Scientist: The target is a TonB-dependent receptor plug domain-containing protein from Flavobacterium: MRTIIIAIISLLSFSMHSQNRYELQDQGKDKFYLSDFITQMADRKIIKTEPIIVIDGKPYRFQDLEKEKLPLYKNQIEKITLLDREKGIAIYGNFAEGGVVIVTTNKKENSGSHE

The starting minibinder is: QSSSLKLEAMRIRDGGREDEAVILVEGGRILAMSEFLAEFLNVSPEDFVGHTLEELLEYVRENASPRAVEVLKEMIRELQ

Structure prediction before any mutation:
């Protein structure tokens, strides 16, 4: 009886854990810019709620963002491109089942990106 | 005006593996590529996103196999 009650409380605590997935590095409301966009696009059935995010060719899977914010500020975002399930899976495999959000940033070229 | 997205996929065999090599292009510039294609061409996708297909081809000519060059040329032709 007591062991069951303790386990239930622990499960409820994990259920209520705040998820900060898709948060940007910004302070205040700007940190929710991308998560709000994803919610809107999922509500319109363009993507699902757990897309992968690709920033300048580098993918971030839903599970990669479980405890970390995206390495991205709102003012760095130049363009967002959505891929449906079919195109997403073709490029990134089954991890893209929920669709893909491609972020193009306004980064500048530098000598560190030479081949 | 937004440029159209173009996707090219080619099934290729490399070292006993067979998989799809996929590239996504917008406005003549690379938007994404599959991991298999990147490995086949010996590139990192993030080094070529935002670059043209010609820039990618020039790099591959100098740094990858002749077969990789032939496959990439075919993929470029199909994207046109």
């Amino acid at each position: 009886m007591r062991t069951i009650i303790i386990a239930i409380i622990s499960l409820l605590s994990f259920s209520m854990h705040s998820q900060n997935r898709y948060e940007l590095q910004d302070q205040g409301k700007d940190k929710f810019y991308l998560s709000d966009f994803i919610t809107q696009m999922a509500d319109r059935k363009i993507i699902k709620t757990e897309p992968i995010i690709v920033i300048d060719g580098k993918p971030y899977r839903f599970q990669d963002l479980e405890k970390e914010k995206l390495p991205l500020y709102k003012n760095q975002i130049e363009k967002i491109t959505l891929l449906d399930r079919e195109k997403g899976i073709a490029i990134y495999g089954n991890f893209a089942e929920g669709g893909v959000v491609i972020v193009t940033t306004n980064k500048k070229e530098n000598s560190g990106s030479h081949e | 005006q937004s440029s159209s997205l173009k996707l090219e996929a080619m099934r290729i065999r490399d070292g006993g593996r067979e998989d799809e090599a996929v590239i996504l292009v917008e406005g003549g510039r690379i938007l994404a590529m599959s991991e298999f294609l990147a490995e086949f061409l010996n590139v990192s996708p993030e080094d070529f996103v935002g670059h043209t297909l010609e820039e990618l081809l020039e790099y591959v000519r100098e740094n990858a196999s002749p077969r990789a060059v032939e496959v990439l040329k075919e993929m470029i032709r199909e994207l046109q």

Colleague: All structures and outcomes here are computed predictions, untested by experiment.

Scientist: Can you tell me whether the binder mutations A32L and S34T damage the interface?

Colleague: Yes, predicted binding suffers badly. The binder's A32, on strand 3, and S34, in the following loop, both rest against target I91. The candidate has no reliable placement on the target, perhaps because there is little room there for branched side chains.

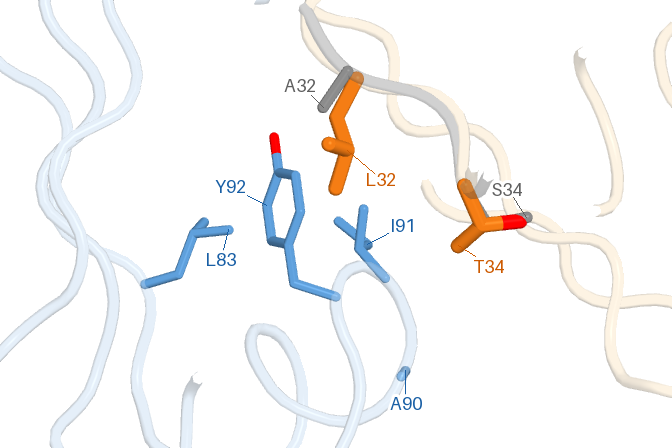
A32L and S34T overlaid on the earlier pose near target I91, with old side chains gray, new ones orange and target residues blue. The close-ups each come from a single predicted structure, whose polar contacts are dashed; the text goes by what most predictions agree on, which may be fewer bonds.

Scientist: Do M33I and S34N cost us anything in binding?

Colleague: Yes, predicted binding drops. Binder M33 only grazes target I91, while S34 sits against it. With both replaced, the binding arrangement becomes uncertain, and this pair alone cannot show which mutation is responsible.

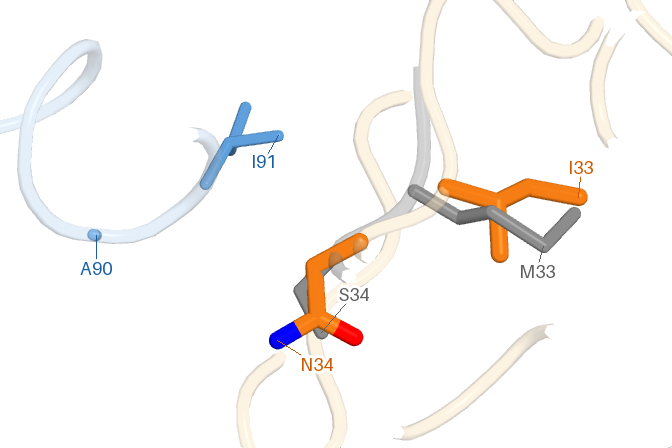
M33I and S34N beside target A90 and I91.

Scientist: Is S34N with H51K an improvement over the running best?

Colleague: No, it's predicted to be on par. Asparagine meets target I91 as serine does, and binder loop position 51 makes no lasting contact either way. That points to M33I as the likelier problem in the previous candidate.

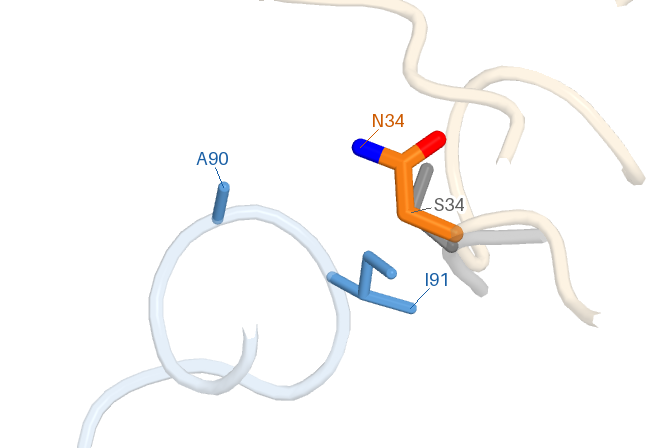
S34N beside target A90 and I91.

Scientist: Would L5W with V49K disrupt binding?

Colleague: Yes, modelled binding is severely disrupted. Binder L5, on strand 1, touches target T81, and binder V49 lies against the target's D56 and G57 loop. No dependable arrangement remains. Tryptophan's bulk or lysine's length and charge could each be responsible.

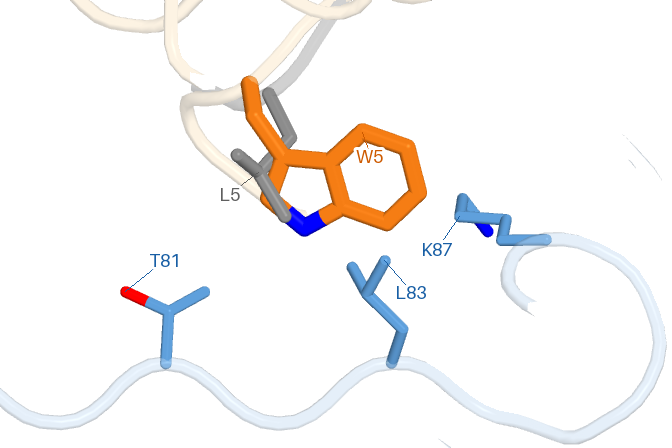
L5W overlaid on the earlier pose near target T81, L83 and K87.

Scientist: Does K73E damage the interface?

Colleague: No, binding is expected to hold. Position 73 is on the binder's third helix, where neither side chain steadily touches the target, which probably makes the charge reversal harmless.

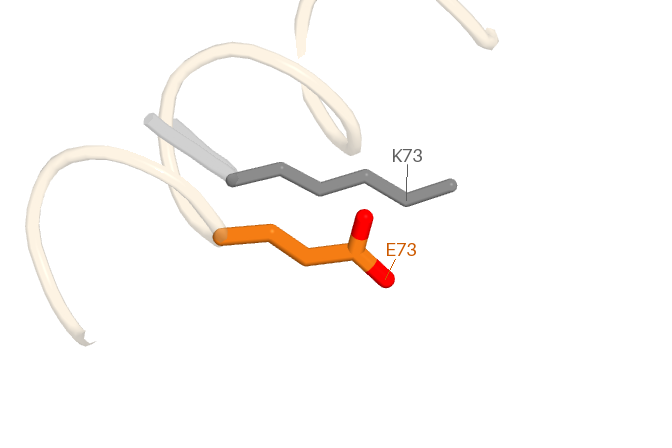
K73E, with no target residue close enough to draw.

Scientist: Do we give up any binding with L24I and H51I?

Colleague: Yes, predicted binding weakens, and the binder's placement becomes doubtful. Its L24, on strand 2, nestles against the hydrophobic target residues L83 and I91, whereas its H51 has no steady partner. I suspect isoleucine, which branches nearer the backbone, fits that patch less well, though the mutations come together.

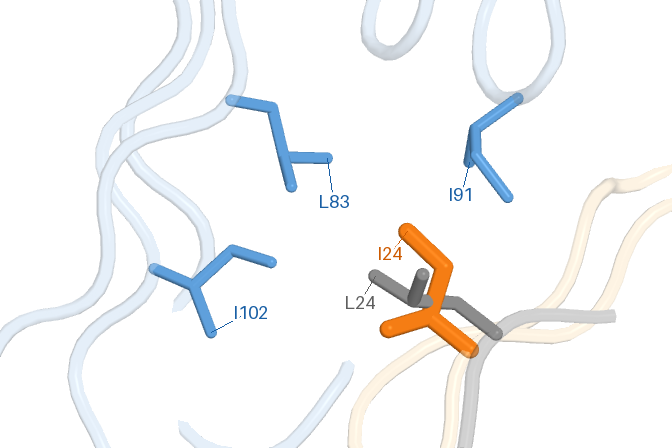
L24I near target L83, I91 and I102.

Scientist: Does A32W with V49Y improve on the running best?

Colleague: No, it's a large predicted step backward. Compact binder side chains facing target I91 and the target's D56 and G57 loop become aromatic rings, and no convincing complex emerges. Crowding at either site is plausible.

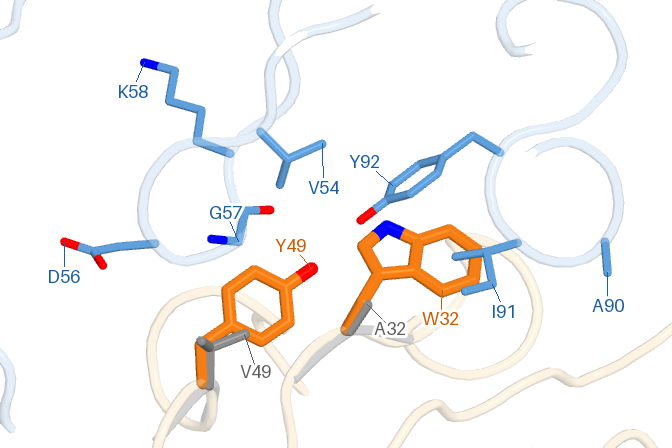
A32W and V49Y overlaid on the earlier pose near target D56, G57 and I91.

Scientist: Would E26W disrupt binding?

Colleague: Yes, severely, in the prediction. Binder E26, on strand 2, forms a salt bridge with target K79. Tryptophan removes the negative charge and adds bulk, leaving the binder without a settled position. The charge pair probably matters, although size may contribute.

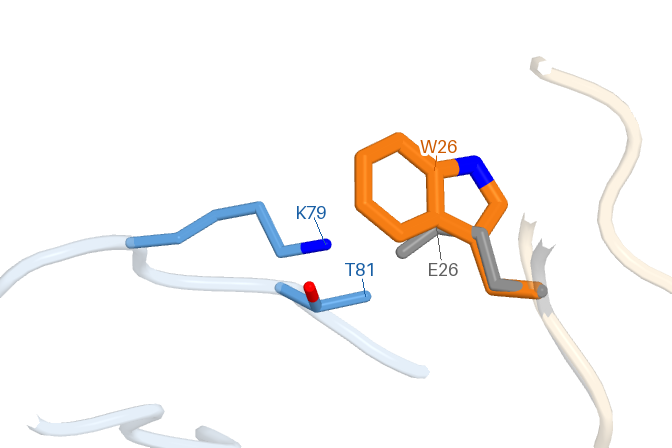
E26W overlaid on the earlier pose near target K79 and T81.

Scientist: Can you tell me whether L7K harms the interface?

Colleague: Yes, computed binding suffers greatly. Binder L7, on strand 1, leans on target K87, and with lysine there the docking is uncertain. Repulsion between the two lysines is conceivable in this sequence, but the contacts don't establish it.

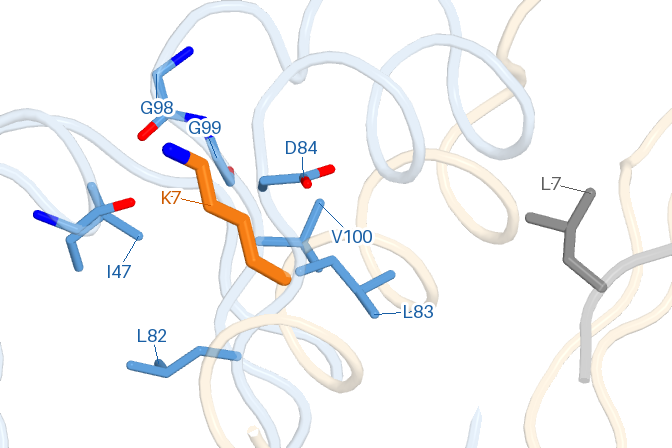
L7K overlaid on the earlier pose, with target L82, L83 and D84.

Scientist: Do M33T and S34M cost us binding?

Colleague: Yes, the predicted loss is large. Binder M33 skims target I91 and S34 rests on it, but the candidate has no clear binding position. As with M33I, a side chain branching near the backbone may suit position 33 poorly, or the longer residue at 34 may interfere.

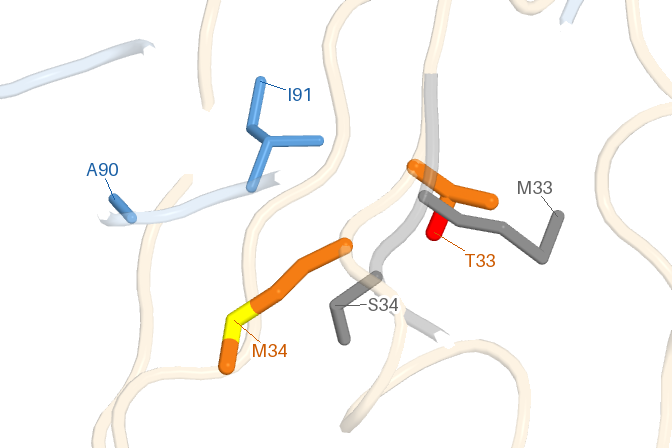
M33T and S34M beside target A90 and I91.

Scientist: Is L7K with E8V an improvement over the running best?

Colleague: Yes, a predicted improvement, and it replaces the starting design as the running best. Since L7K alone fares so poorly, E8V makes the difference, yet the contacts don't explain how. Neither new residue steadily touches the target, and binder L5 loses its contact with target T81. Valine favors strands, so it may stabilize strand 1.

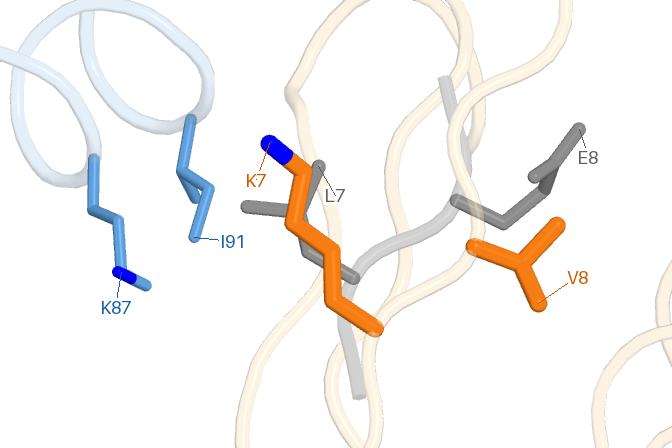
L7K and E8V near target K87 and I91.

Scientist: Would adding S34A disrupt binding?

Colleague: No, modelled binding looks undisturbed. Alanine keeps the contact with target I91, suggesting that the serine hydroxyl contributes little. The running best retains S34.

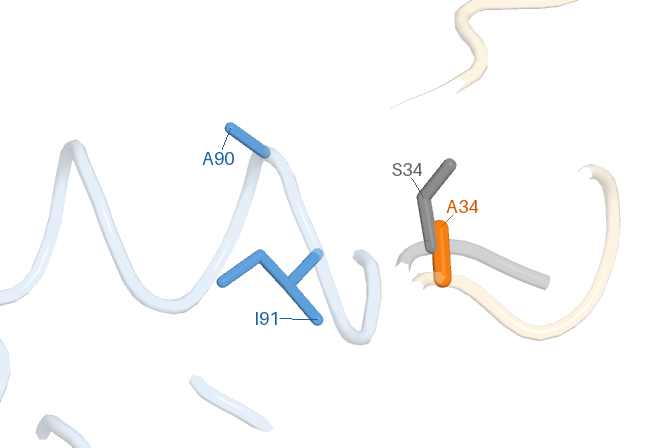
S34A beside target A90 and I91.

Scientist: Do L5A and V22F damage the interface?

Colleague: Yes, binding is expected to suffer heavily. In the running best, binder L5 only brushes target L83, while binder V22, on strand 2, presses against target I91. The candidate cannot be placed reliably. An oversized ring at 22 seems likelier to matter than trimming a marginal contact, but neither is isolated.

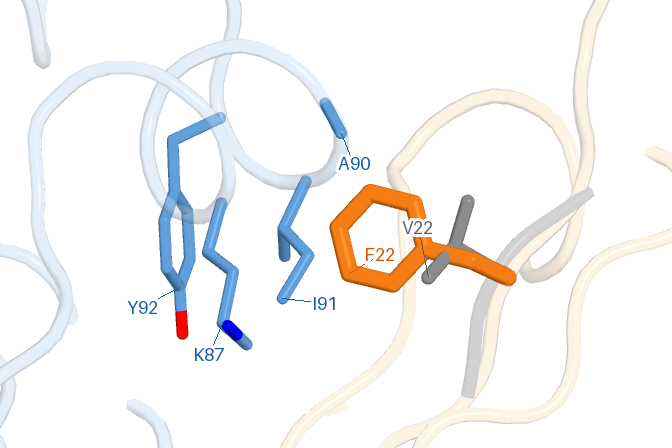
V22F overlaid on the earlier pose near target K87, A90, I91 and Y92.

Scientist: Does P45V cost us anything?

Colleague: No, it gains predicted binding and is carried forward. Proline and valine in this binder loop both just graze target G57, so the contacts offer no explanation. Releasing proline's backbone constraint might let the loop settle better.

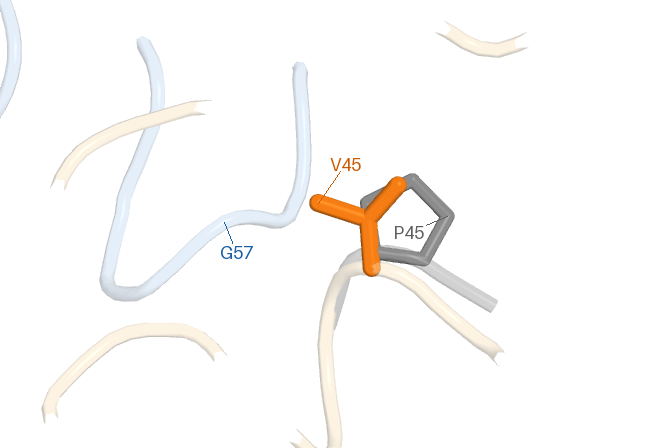
P45V beside target G57.

Scientist: Is K7M with L72V better than the running best?

Colleague: Yes, it's a predicted improvement, and both are kept. Where lysine has no steady partner, binder M7 lies against target K87 and I91. Binder L5 regains target T81, although binder V49 loses target G57. Position 72, on helix 3, has no lasting contact before or after. Methionine's flexible, nonpolar chain is the more apparent explanation, but L72V could help indirectly.

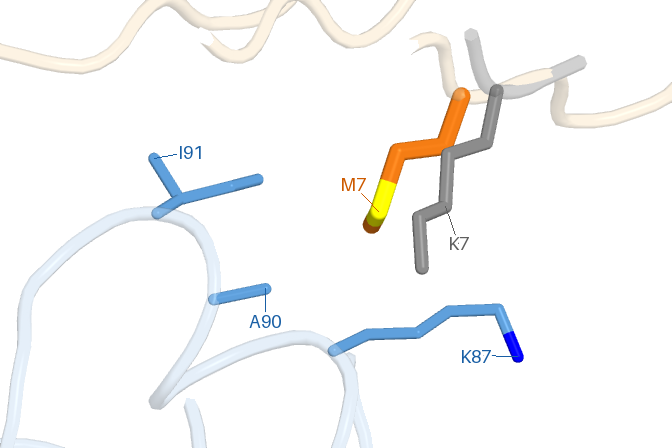
K7M near target K87, A90 and I91.

Scientist: Would V25T with F48Q disrupt binding?

Colleague: No, the pair enhances modelled binding and joins the running best. Neither binder position, 25 on strand 2 or 48 in a loop, steadily contacts the target in either form. However, binder E46 gains a backbone hydrogen bond to target K108, so these more polar residues may act by adjusting the loop.

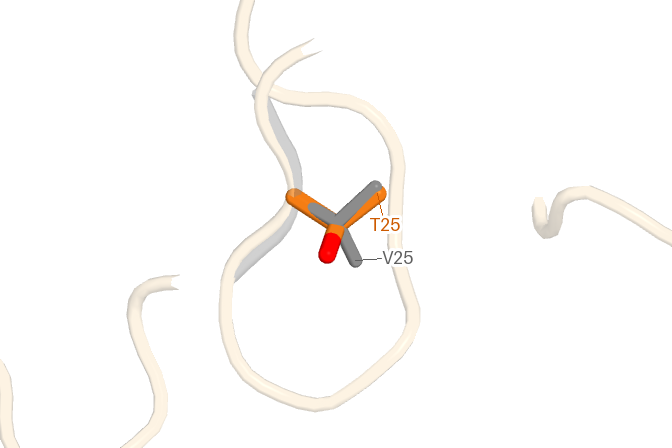
V25T, with no target residue close enough to draw.

Scientist: Can you tell me whether M33F and S34M damage the interface?

Colleague: Yes, predicted binding suffers. Binder position 33 still skims target I91, and 34 still rests on it. Binder E26 adds contact with target K79 and a hydrogen bond to target T81, but binder E46 loses its backbone bond to target K108. The larger residues may shift the binder at that loop's expense.

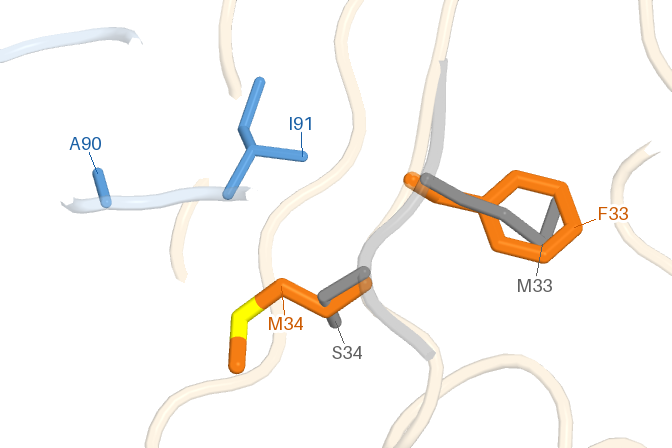
M33F and S34M beside target A90 and I91.

Scientist: Is there a binding cost to L31R with V49L?

Colleague: Yes, a large predicted one, with no trustworthy placement left. Binder L31, on strand 3, covers target T81 and I102. Binder V49 touches target D56 and K108, with a backbone hydrogen bond to the latter. Arginine may bring charge into a largely nonpolar contact, and leucine may overfill valine's space.

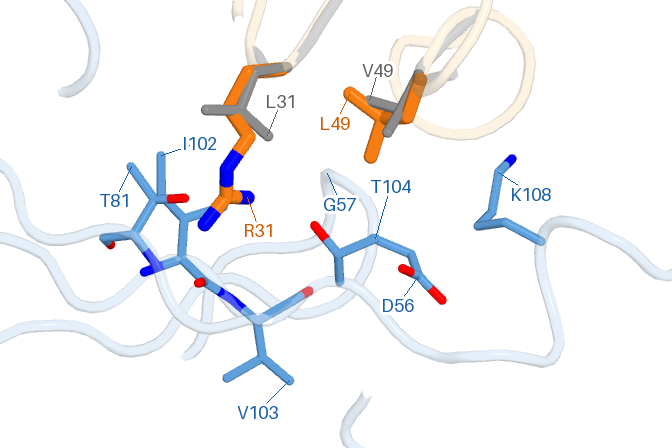
L31R and V49L overlaid on the earlier pose near target D56, T81, I102 and K108.

Scientist: Is E46H with V49W an improvement over the running best?

Colleague: No, it's a big step backward in the prediction. Binder E46 lies against target K58, and both mutated loop positions originally make backbone hydrogen bonds to target K108. The candidate's docking is unresolved. Losing a negative charge beside a lysine could hurt, as could tryptophan's bulk.

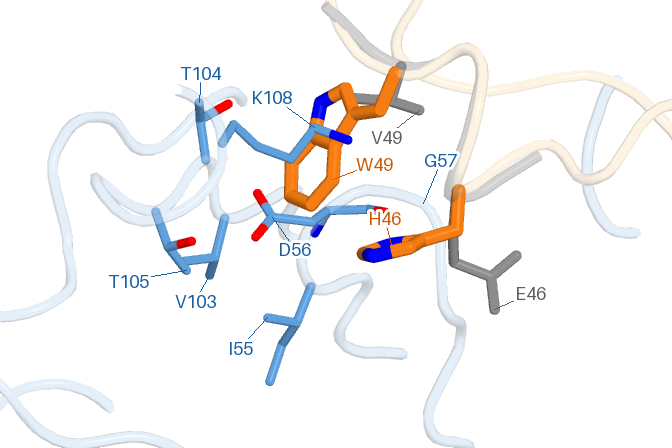
E46H and V49W overlaid on the earlier pose near target D56, G57 and K108.

Scientist: Which design comes out best overall?

Colleague: The one carrying L7M, E8V, V25T, P45V, F48Q and L72V. It is predicted to bind far better than the start, with a confidently modelled interface: QSSSLKMVAMRIRDGGREDEAVILTEGGRILAMSEFLAEFLNVSVEDQVGHTLEELLEYVRENASPRAVEVVKEMIRELQ

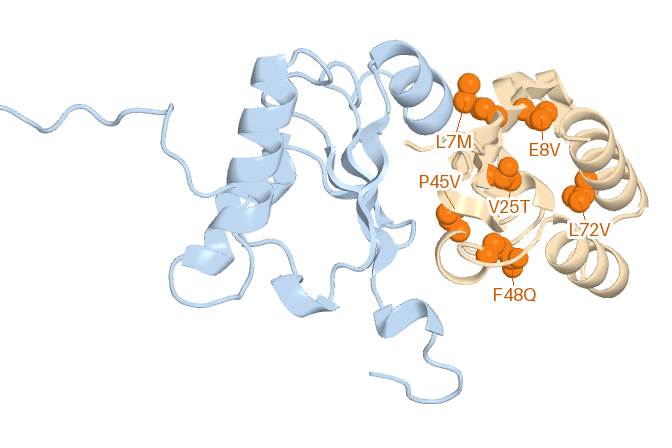
The final complex, with the target pale blue, the binder pale orange and side chains that differ from the start as orange spheres.

Scientist: So what does this target want from a binder?

Colleague: The predictions favor closely fitted, mostly nonpolar side chains around target I91, supplied by binder M7, V22, L24, A32 and S34. M7 also reaches target K87 and A90, and L24 reaches target L83. Alongside, they favor leucine at binder 31 against target T81 and I102, and glutamate at binder 26 paired with target K79.

In the binder loop, V45 meets target G57, E46 meets target K58, and a compact V49 meets target D56, with the last two making backbone hydrogen bonds to target K108. Residues without steady contacts can count too, as valine at binder 8 shows.

The predictions argue against replacing binder E26 with a bulky neutral residue. Less certainly, because those mutations come in pairs, they disfavor enlarging binder 22, 32 or 49, putting isoleucine at 24 or a charge at 31, and replacing M33. Binder 34 tolerates alanine and apparently asparagine, but both candidates with methionine there fare worse.